Student: The target is a YwqK family antitoxin, from a toxin-antitoxin system of a Flavobacteriales bacterium: MKVIILSIALFTAVSLSAQDATGTKYNADGSVHSTCVIEGDHVWVTEYYSDGSVKEKGSYYRTLPDGPWERYDASGDLVVRGYFRQGRRDGRWQFFKTTDGGQMELYYETGVMVSGERYNAGGEVVEKR

The starting binder is a nanobody, numbered sequentially along its chain: QVQLQESGGGLVQAGGSLRLSCAASGYISSINFMGWYRQAPGKEREFVAAIIFAGLTNYADSVKGRFTISRDNAKNTVYLQMNSLKPEDTAVYYCAAFTGGIGYTTYWGQGTQVTVSS

Structure prediction before any mutation:
């Protein structure tokens, strides 16, 4: 990484704000529903539970989901992780805390599930597709 | 379910202006983003402009400074003001609405033709 970007923490904060726009959407009770940051063609969005903990976060490229996405339950535990490319699921999608306490991994190519595995709470494969 | 109705397309000479409208109806509380895409014959549908919650906007490089997207929340309508039109802007323009998130869903309008003659 170039020293110019990292050499002055105050300058990096100013540099980011010069190109970013931010927004907040509120619930009816006045609490924060979600926040966003626009950086070029990307929009980074975080959605919250009513207590302020993160519910879901990810990014859009020109209105289409793109890049990594994560969802959490109300206790703060990760329950979904996956990737989008141009609005379609792509790559590995992980679902945690499934019915028996296990997890599921699905693999997508351009929005089409091409394979998948389900694991029990002990981490053993109990189903393959 | 969300329904989108575009209007305002037509034929215009180069250098002219048009204003497109997109009225949303149905379960509109689920919409996070609204925007415009366009598709010329033989080409892929391409992004034009979007307006997101909090009123922030984003534009394709090819239309920056010429097109303006805006929203009338009372009418649930999004507008695309297109100025300094070029023959290259000729396309079917589609309104789109997006629910966002991991359960992401896209709604499309039927499209409205914009033709810019030289």

Where do they meet?

Tutor: On the target's strands and adjoining loops. The nanobody's CDR2 lies over the stretch around Cys36 and Ile38, CDR1 and the framework approach Tyr60 and Thr63, and CDR3 reaches Trp69 and Trp93. All structures and binding effects here are computed, not measured. Each variant is compared with the parent, the best design so far.

Student: How would you sort the binder mutation Asn32→Arg: predicted stronger, weaker or unchanged?

Tutor: About unchanged, so it is not kept. This CDR1 residue trades a hydrogen bond to the target's Lys25 for salt bridges with Glu47 and Glu56 and a hydrogen bond to Tyr60. Exposed charges shed water to pair up, which may offset the gain.

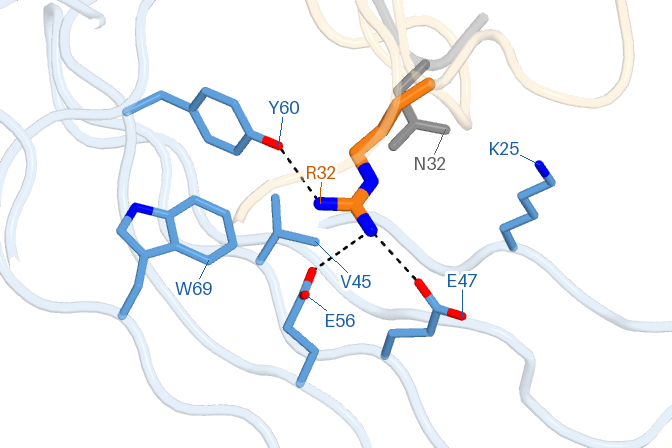
Asn32→Arg near the target's Lys25, Glu47, Glu56 and Tyr60, with the old side chain gray, the new one orange and target residues blue. In every panel, a dashed line is a polar contact in that particular model; the discussion ignores those that don't recur across predictions.

Student: If the binder carried Asn58→Arg, would predicted binding get stronger?

Tutor: No, it stays about the same, and the parent stands. In CDR2, Asn58 only grazes the target's Gly40 and Asp41. Arginine adds a hydrogen bond to the Gly40 backbone, apparently worth little at this edge.

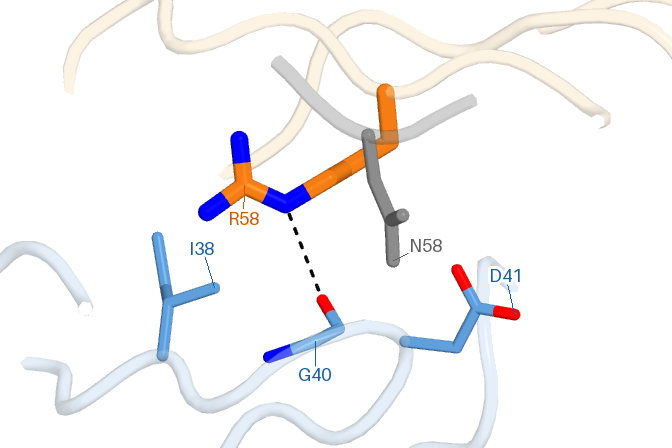
Asn58→Arg beside the target's Ile38, Gly40 and Asp41.

Student: Is Asn32→Arg/Gly103→Asp expected to increase affinity?

Tutor: Yes, a large increase is expected, and this becomes the parent. Arg32 bonds as before, while CDR3 position 103 goes from brushing the target's Arg71 to forming a salt bridge with it. The loop's backbone hydrogen bonds also rearrange. Since Arg32 alone changes little, Asp103 seems to make the difference, though it may need Arg32.

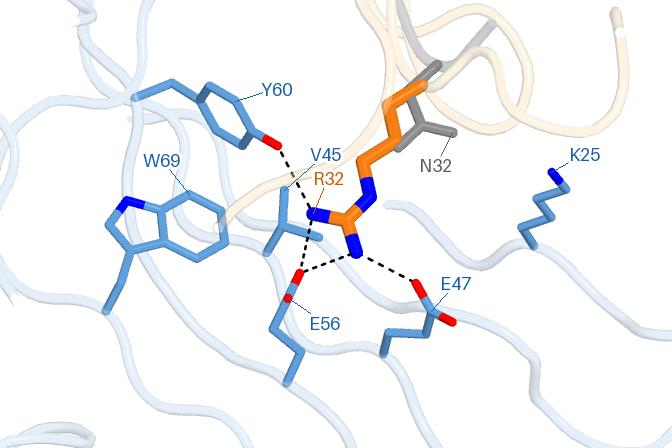
Asn32→Arg among the target's Val45, Glu47, Glu56 and Tyr60.

Student: Where does the prediction put Tyr104→Arg: stronger, weaker or unchanged?

Tutor: Weaker, so Tyr104 stays in CDR3. Both side chains hydrogen-bond to the target's Thr63 backbone and lie against Leu64 and Pro65, so these contacts don't explain it. A flat ring may suit that nonpolar patch better than a flexible, charged chain.

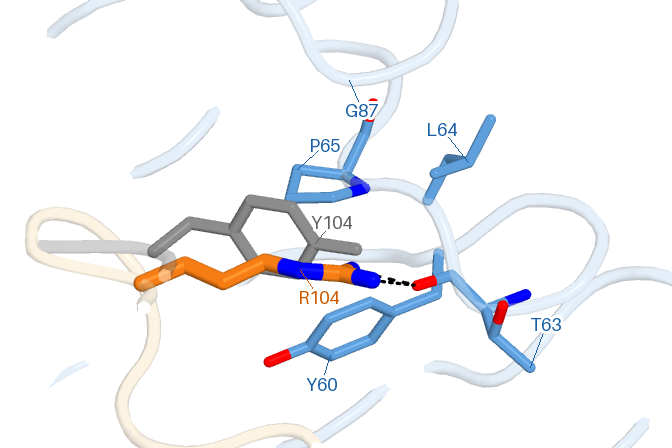
Tyr104→Arg by the target's Thr63, Leu64 and Pro65.

Student: With Phe53→Trp, would modelled binding tighten?

Tutor: No, it is about level, and Phe53 remains. Both CDR2 rings rest on the target's Lys25, Ser34 and Cys36, and tryptophan exchanges Val45 for Thr35. There seems to be room for a larger aromatic, but no reward.

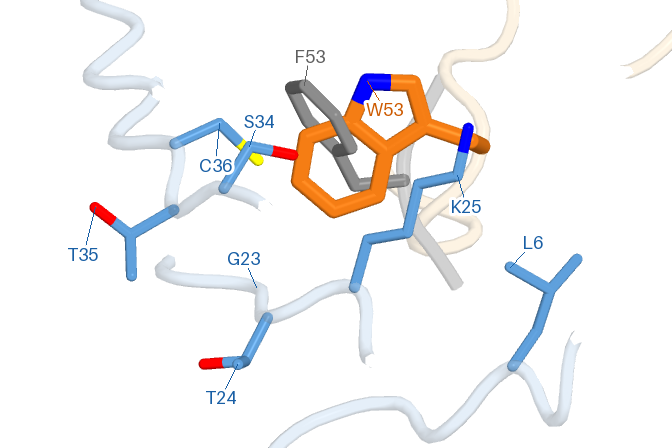
Phe53→Trp against the target's Lys25, Ser34, Thr35 and Cys36.

Student: Should we expect higher affinity from Leu56→His/Phe98→Trp?

Tutor: No, a decrease is expected, and both are dropped. Leu56 in CDR2 covers the target's Ala21, Thr22 and Ile38, whereas the more polar histidine keeps only Ile38. In CDR3, either ring at 98 meets the target's Thr63. Lost packing is a plausible cause, but neither mutation is isolated.

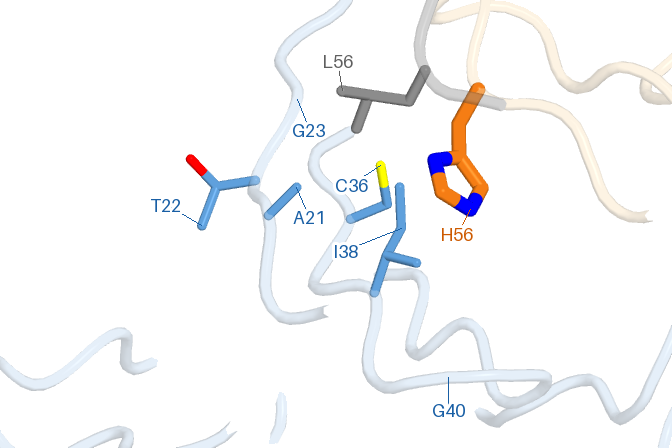
Leu56→His near the target's Ala21, Thr22 and Ile38.

Student: Is Ile102→Met predicted to be stronger, weaker or no different?

Tutor: Weaker, so Ile102 stays. It sits in a largely hydrophobic pocket formed by the target's Glu56, Trp69, Glu70, Arg71, Val80 and Trp93. Methionine reaches the same residues and adds a backbone hydrogen bond, but the binder's Arg32 loses its salt bridge to Glu56. Perhaps the stiffer, branched isoleucine seats CDR3 better.

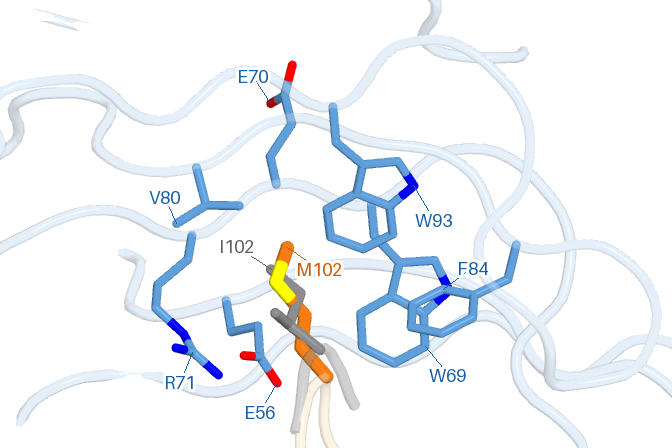
Ile102→Met among the target's Glu56, Trp69, Val80 and Trp93.

Student: Would Asn58→Thr strengthen computed binding?

Tutor: No, it stays about the same and is not adopted. Like asparagine, threonine only skims the target's Gly40 and Asp41, again suggesting a peripheral position.

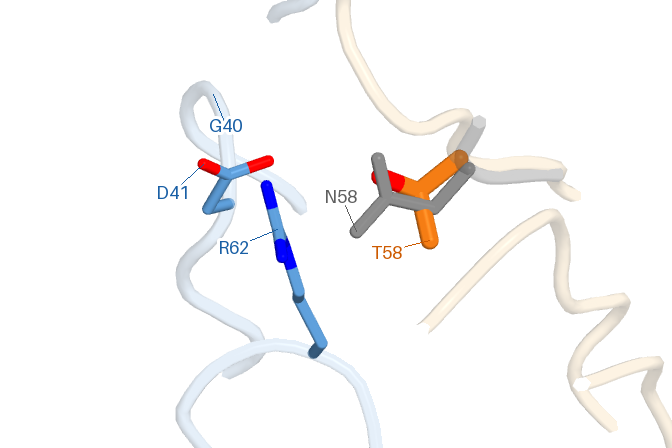
Asn58→Thr near the target's Gly40, Asp41 and Arg62.

Student: Is Tyr104→His expected to raise affinity?

Tutor: No, a drop is expected, and the parent is retained. Histidine touches the target's Pro65 and Phe84 but gives up Leu64 and the hydrogen bond to the Thr63 backbone. The binder's Tyr37 also loses its bond to Thr63. Tyrosine probably supplies both reach and a broad ring, while each replacement offers only part of that.

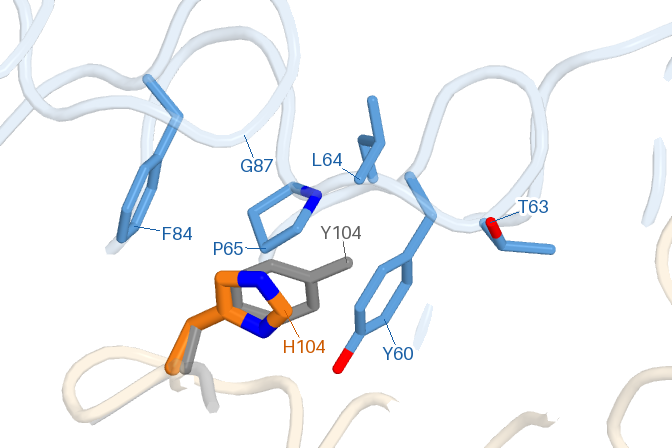
Tyr104→His by the target's Thr63, Leu64, Pro65 and Phe84.

Student: Which predicted bin takes Ile52→Thr: stronger, weaker or unchanged?

Tutor: Stronger, making it the new parent. Isoleucine in CDR2 contacts the target's Cys36, Ile38 and Val43, and threonine only Cys36, so local contacts don't explain the gain. The smaller residue may let CDR1 settle, since the binder's Ser29 gains a backbone hydrogen bond to Lys25 and Arg32 now leans on Val45.

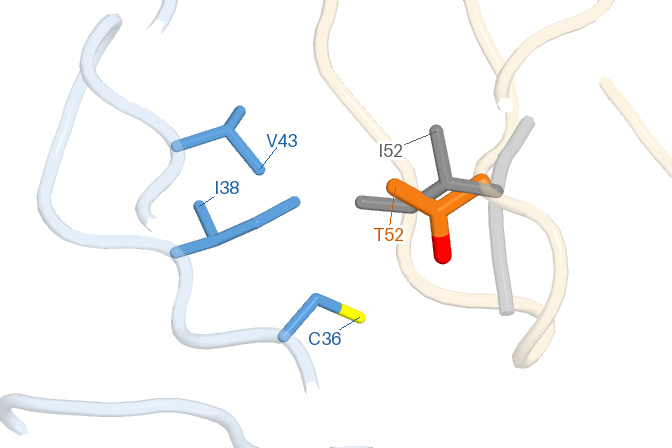
Ile52→Thr beside the target's Cys36, Ile38 and Val43.

Student: If the binder carried Phe33→Leu, would predicted binding improve?

Tutor: Yes, it gets stronger, and Leu33 joins the parent. This CDR1 position keeps the target's Tyr60 and trades Val43 for Thr63, which the binder's framework Phe47 now also touches. A smaller hydrophobic side chain may let that target loop nestle closer.

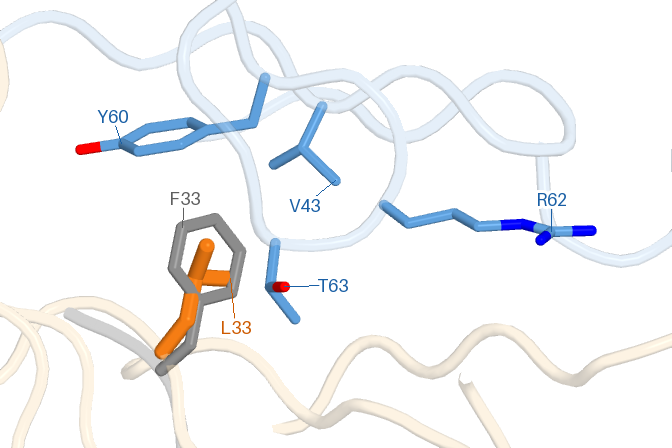
Phe33→Leu among the target's Val43, Tyr60, Arg62 and Thr63.

Student: Is greater affinity expected from Arg32→Phe?

Tutor: No, a large decrease is expected, so Arg32 stays. Phenylalanine lies against the target's Val45 and Glu47 but cannot replace the salt bridges to Glu47 and Glu56 or the hydrogen bond to Tyr60. This acidic patch apparently wants a polar partner, which both asparagine and arginine are.

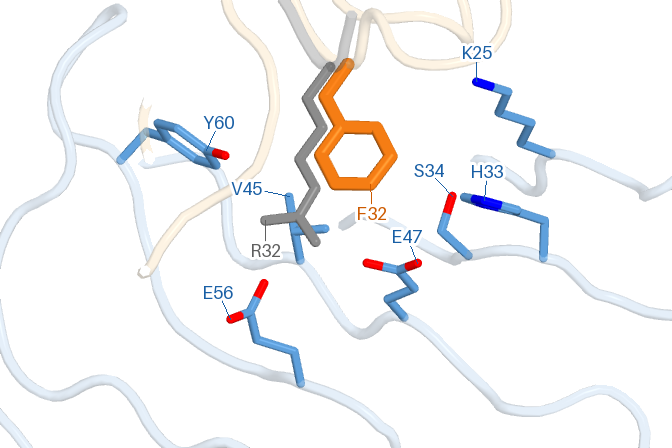
Arg32→Phe near the target's Val45, Glu47, Glu56 and Tyr60.

Student: How does the prediction sort Phe53→Ile: stronger, weaker or unchanged?

Tutor: Weaker, and it is discarded. The ring spans the target's Lys25, Ser34, Thr35, Cys36 and Val45, while isoleucine reaches only Lys25. With tryptophan tolerated, a broad aromatic face seems to matter beyond hydrophobicity alone.

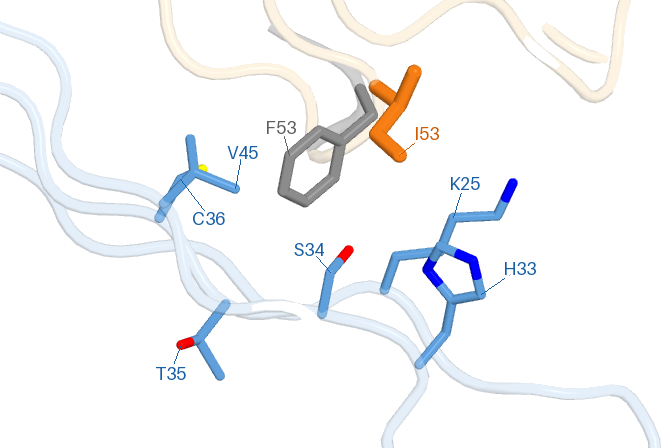
Phe53→Ile by the target's Lys25, Ser34, Cys36 and Val45.

Student: Would Gly101→Lys/Ile102→Val tighten modelled binding?

Tutor: No, it weakens greatly, and the parent stands. Where glycine made only glancing contact, Lys101 pairs with the target's Glu47 but sits near the like-charged Lys55. Val102 has no lasting hold on the pocket isoleucine filled, the binder shifts, and its Asp103 loses the bridge to Arg71. Either mutation could be responsible.

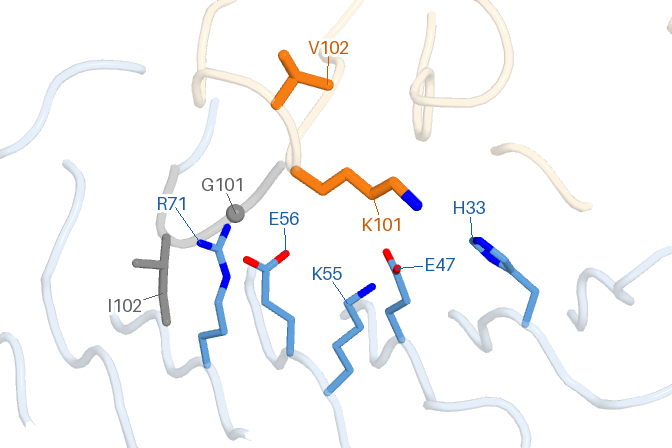
Gly101→Lys/Ile102→Val near the target's Glu47, Lys55, Glu56 and Arg71, with the old binder laid onto the new pose.

Student: Is Leu33→Arg/Thr57→Ala expected to increase affinity?

Tutor: No, a large decrease is expected, and neither is kept. The binder moves, and Arg33 merely brushes the target's Thr63, where leucine fitted against it and Tyr60. Position 57 in CDR2 loses its faint contact with the target's Ile38. A charge in a hydrophobic slot is the likelier cause, though it isn't tested alone.

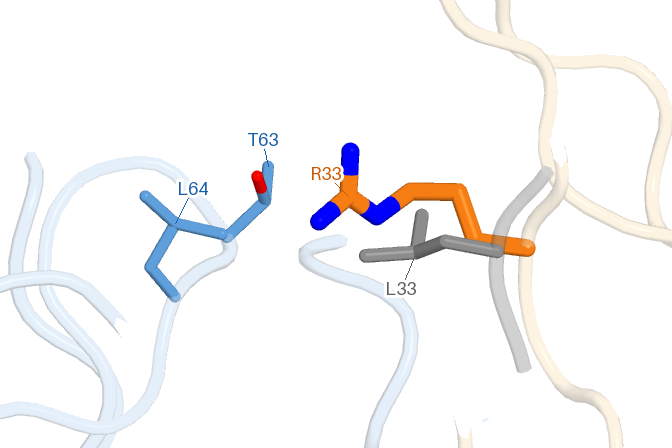
Leu33→Arg near the target's Thr63 and Leu64, with the old binder laid onto the new pose.

Student: Is Ala50→Thr/Phe53→Arg predicted stronger, weaker or unchanged?

Tutor: Much weaker, so the parent remains. Ala50 in CDR2 was just within reach of the target's Thr63, and Phe53 covered the strand surface around Cys36. In the shifted pose, neither replacement keeps a steady contact. That fits a need for the ring, but Thr50 may contribute.

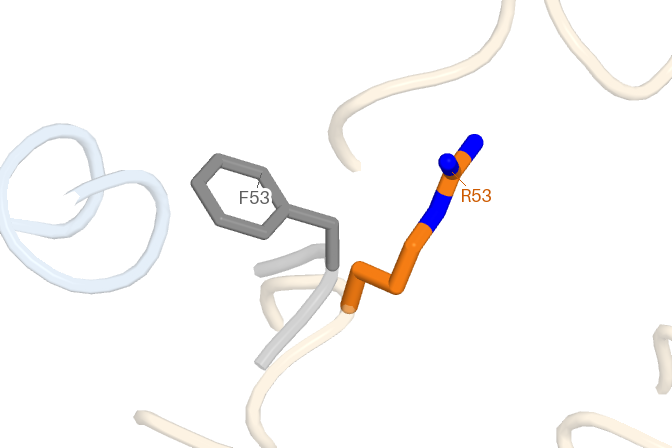
Phe53→Arg with the old binder laid onto the new pose and no target residue close enough to draw.

Student: With Leu56→Asn/Ile102→Glu, would computed binding get stronger?

Tutor: No, it weakens sharply, and both are rejected. Asn56 hydrogen-bonds to the target's Thr22 backbone and keeps Ile38, but loses leucine's contact with Ala21 and Cys36. Glu102 leaves the pocket as the binder shifts. A carboxylate probably suits tryptophans and glutamates poorly, but the mutations' effects can't be separated.

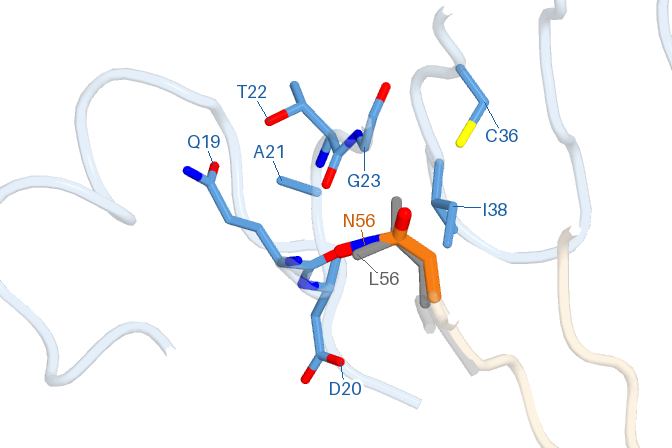
Leu56→Asn near the target's Ala21, Thr22, Cys36 and Ile38.

Student: Which design is best overall?

Tutor: The one carrying Asn32→Arg/Phe33→Leu/Ile52→Thr/Gly103→Asp, with a confidently modelled interface and much stronger predicted binding than the start: QVQLQESGGGLVQAGGSLRLSCAASGYISSIRLMGWYRQAPGKEREFVAAITFAGLTNYADSVKGRFTISRDNAKNTVYLQMNSLKPEDTAVYYCAAFTGGIDYTTYWGQGTQVTVSS

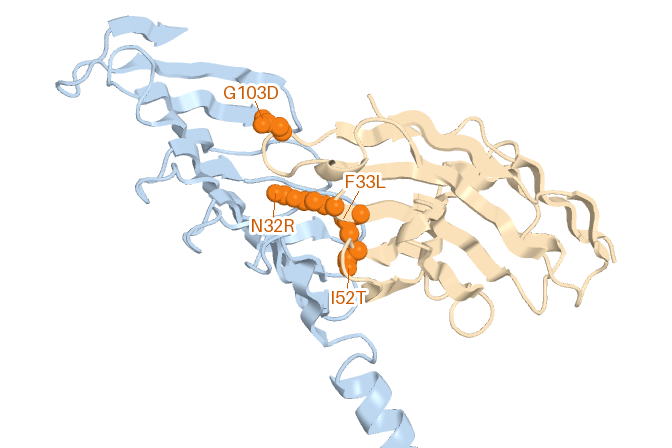
The final complex, with the target pale blue, the binder pale orange and side chains that differ from the start as orange spheres.

Student: So what does this target want from a binder?

Tutor: The predictions favor complementary charges together: Arg32 facing the target's Glu47 and Glu56, and Asp103 facing its Arg71. They favor isoleucine at 102 for the Trp69 and Trp93 pocket, a broad aromatic at 53 over the strands, and tyrosine at 104 along the Thr63 loop. Smaller side chains do better at 33 and 52, namely leucine and threonine. Leu56 looks worth keeping, though it is only changed alongside other residues, while position 58 is tolerant.

They disfavor a nonpolar ring at 32, isoleucine at 53, methionine at 102, and arginine or histidine at 104. On the less direct evidence of paired mutations, they also argue against charges at the hydrophobic positions 33, 53 and 102.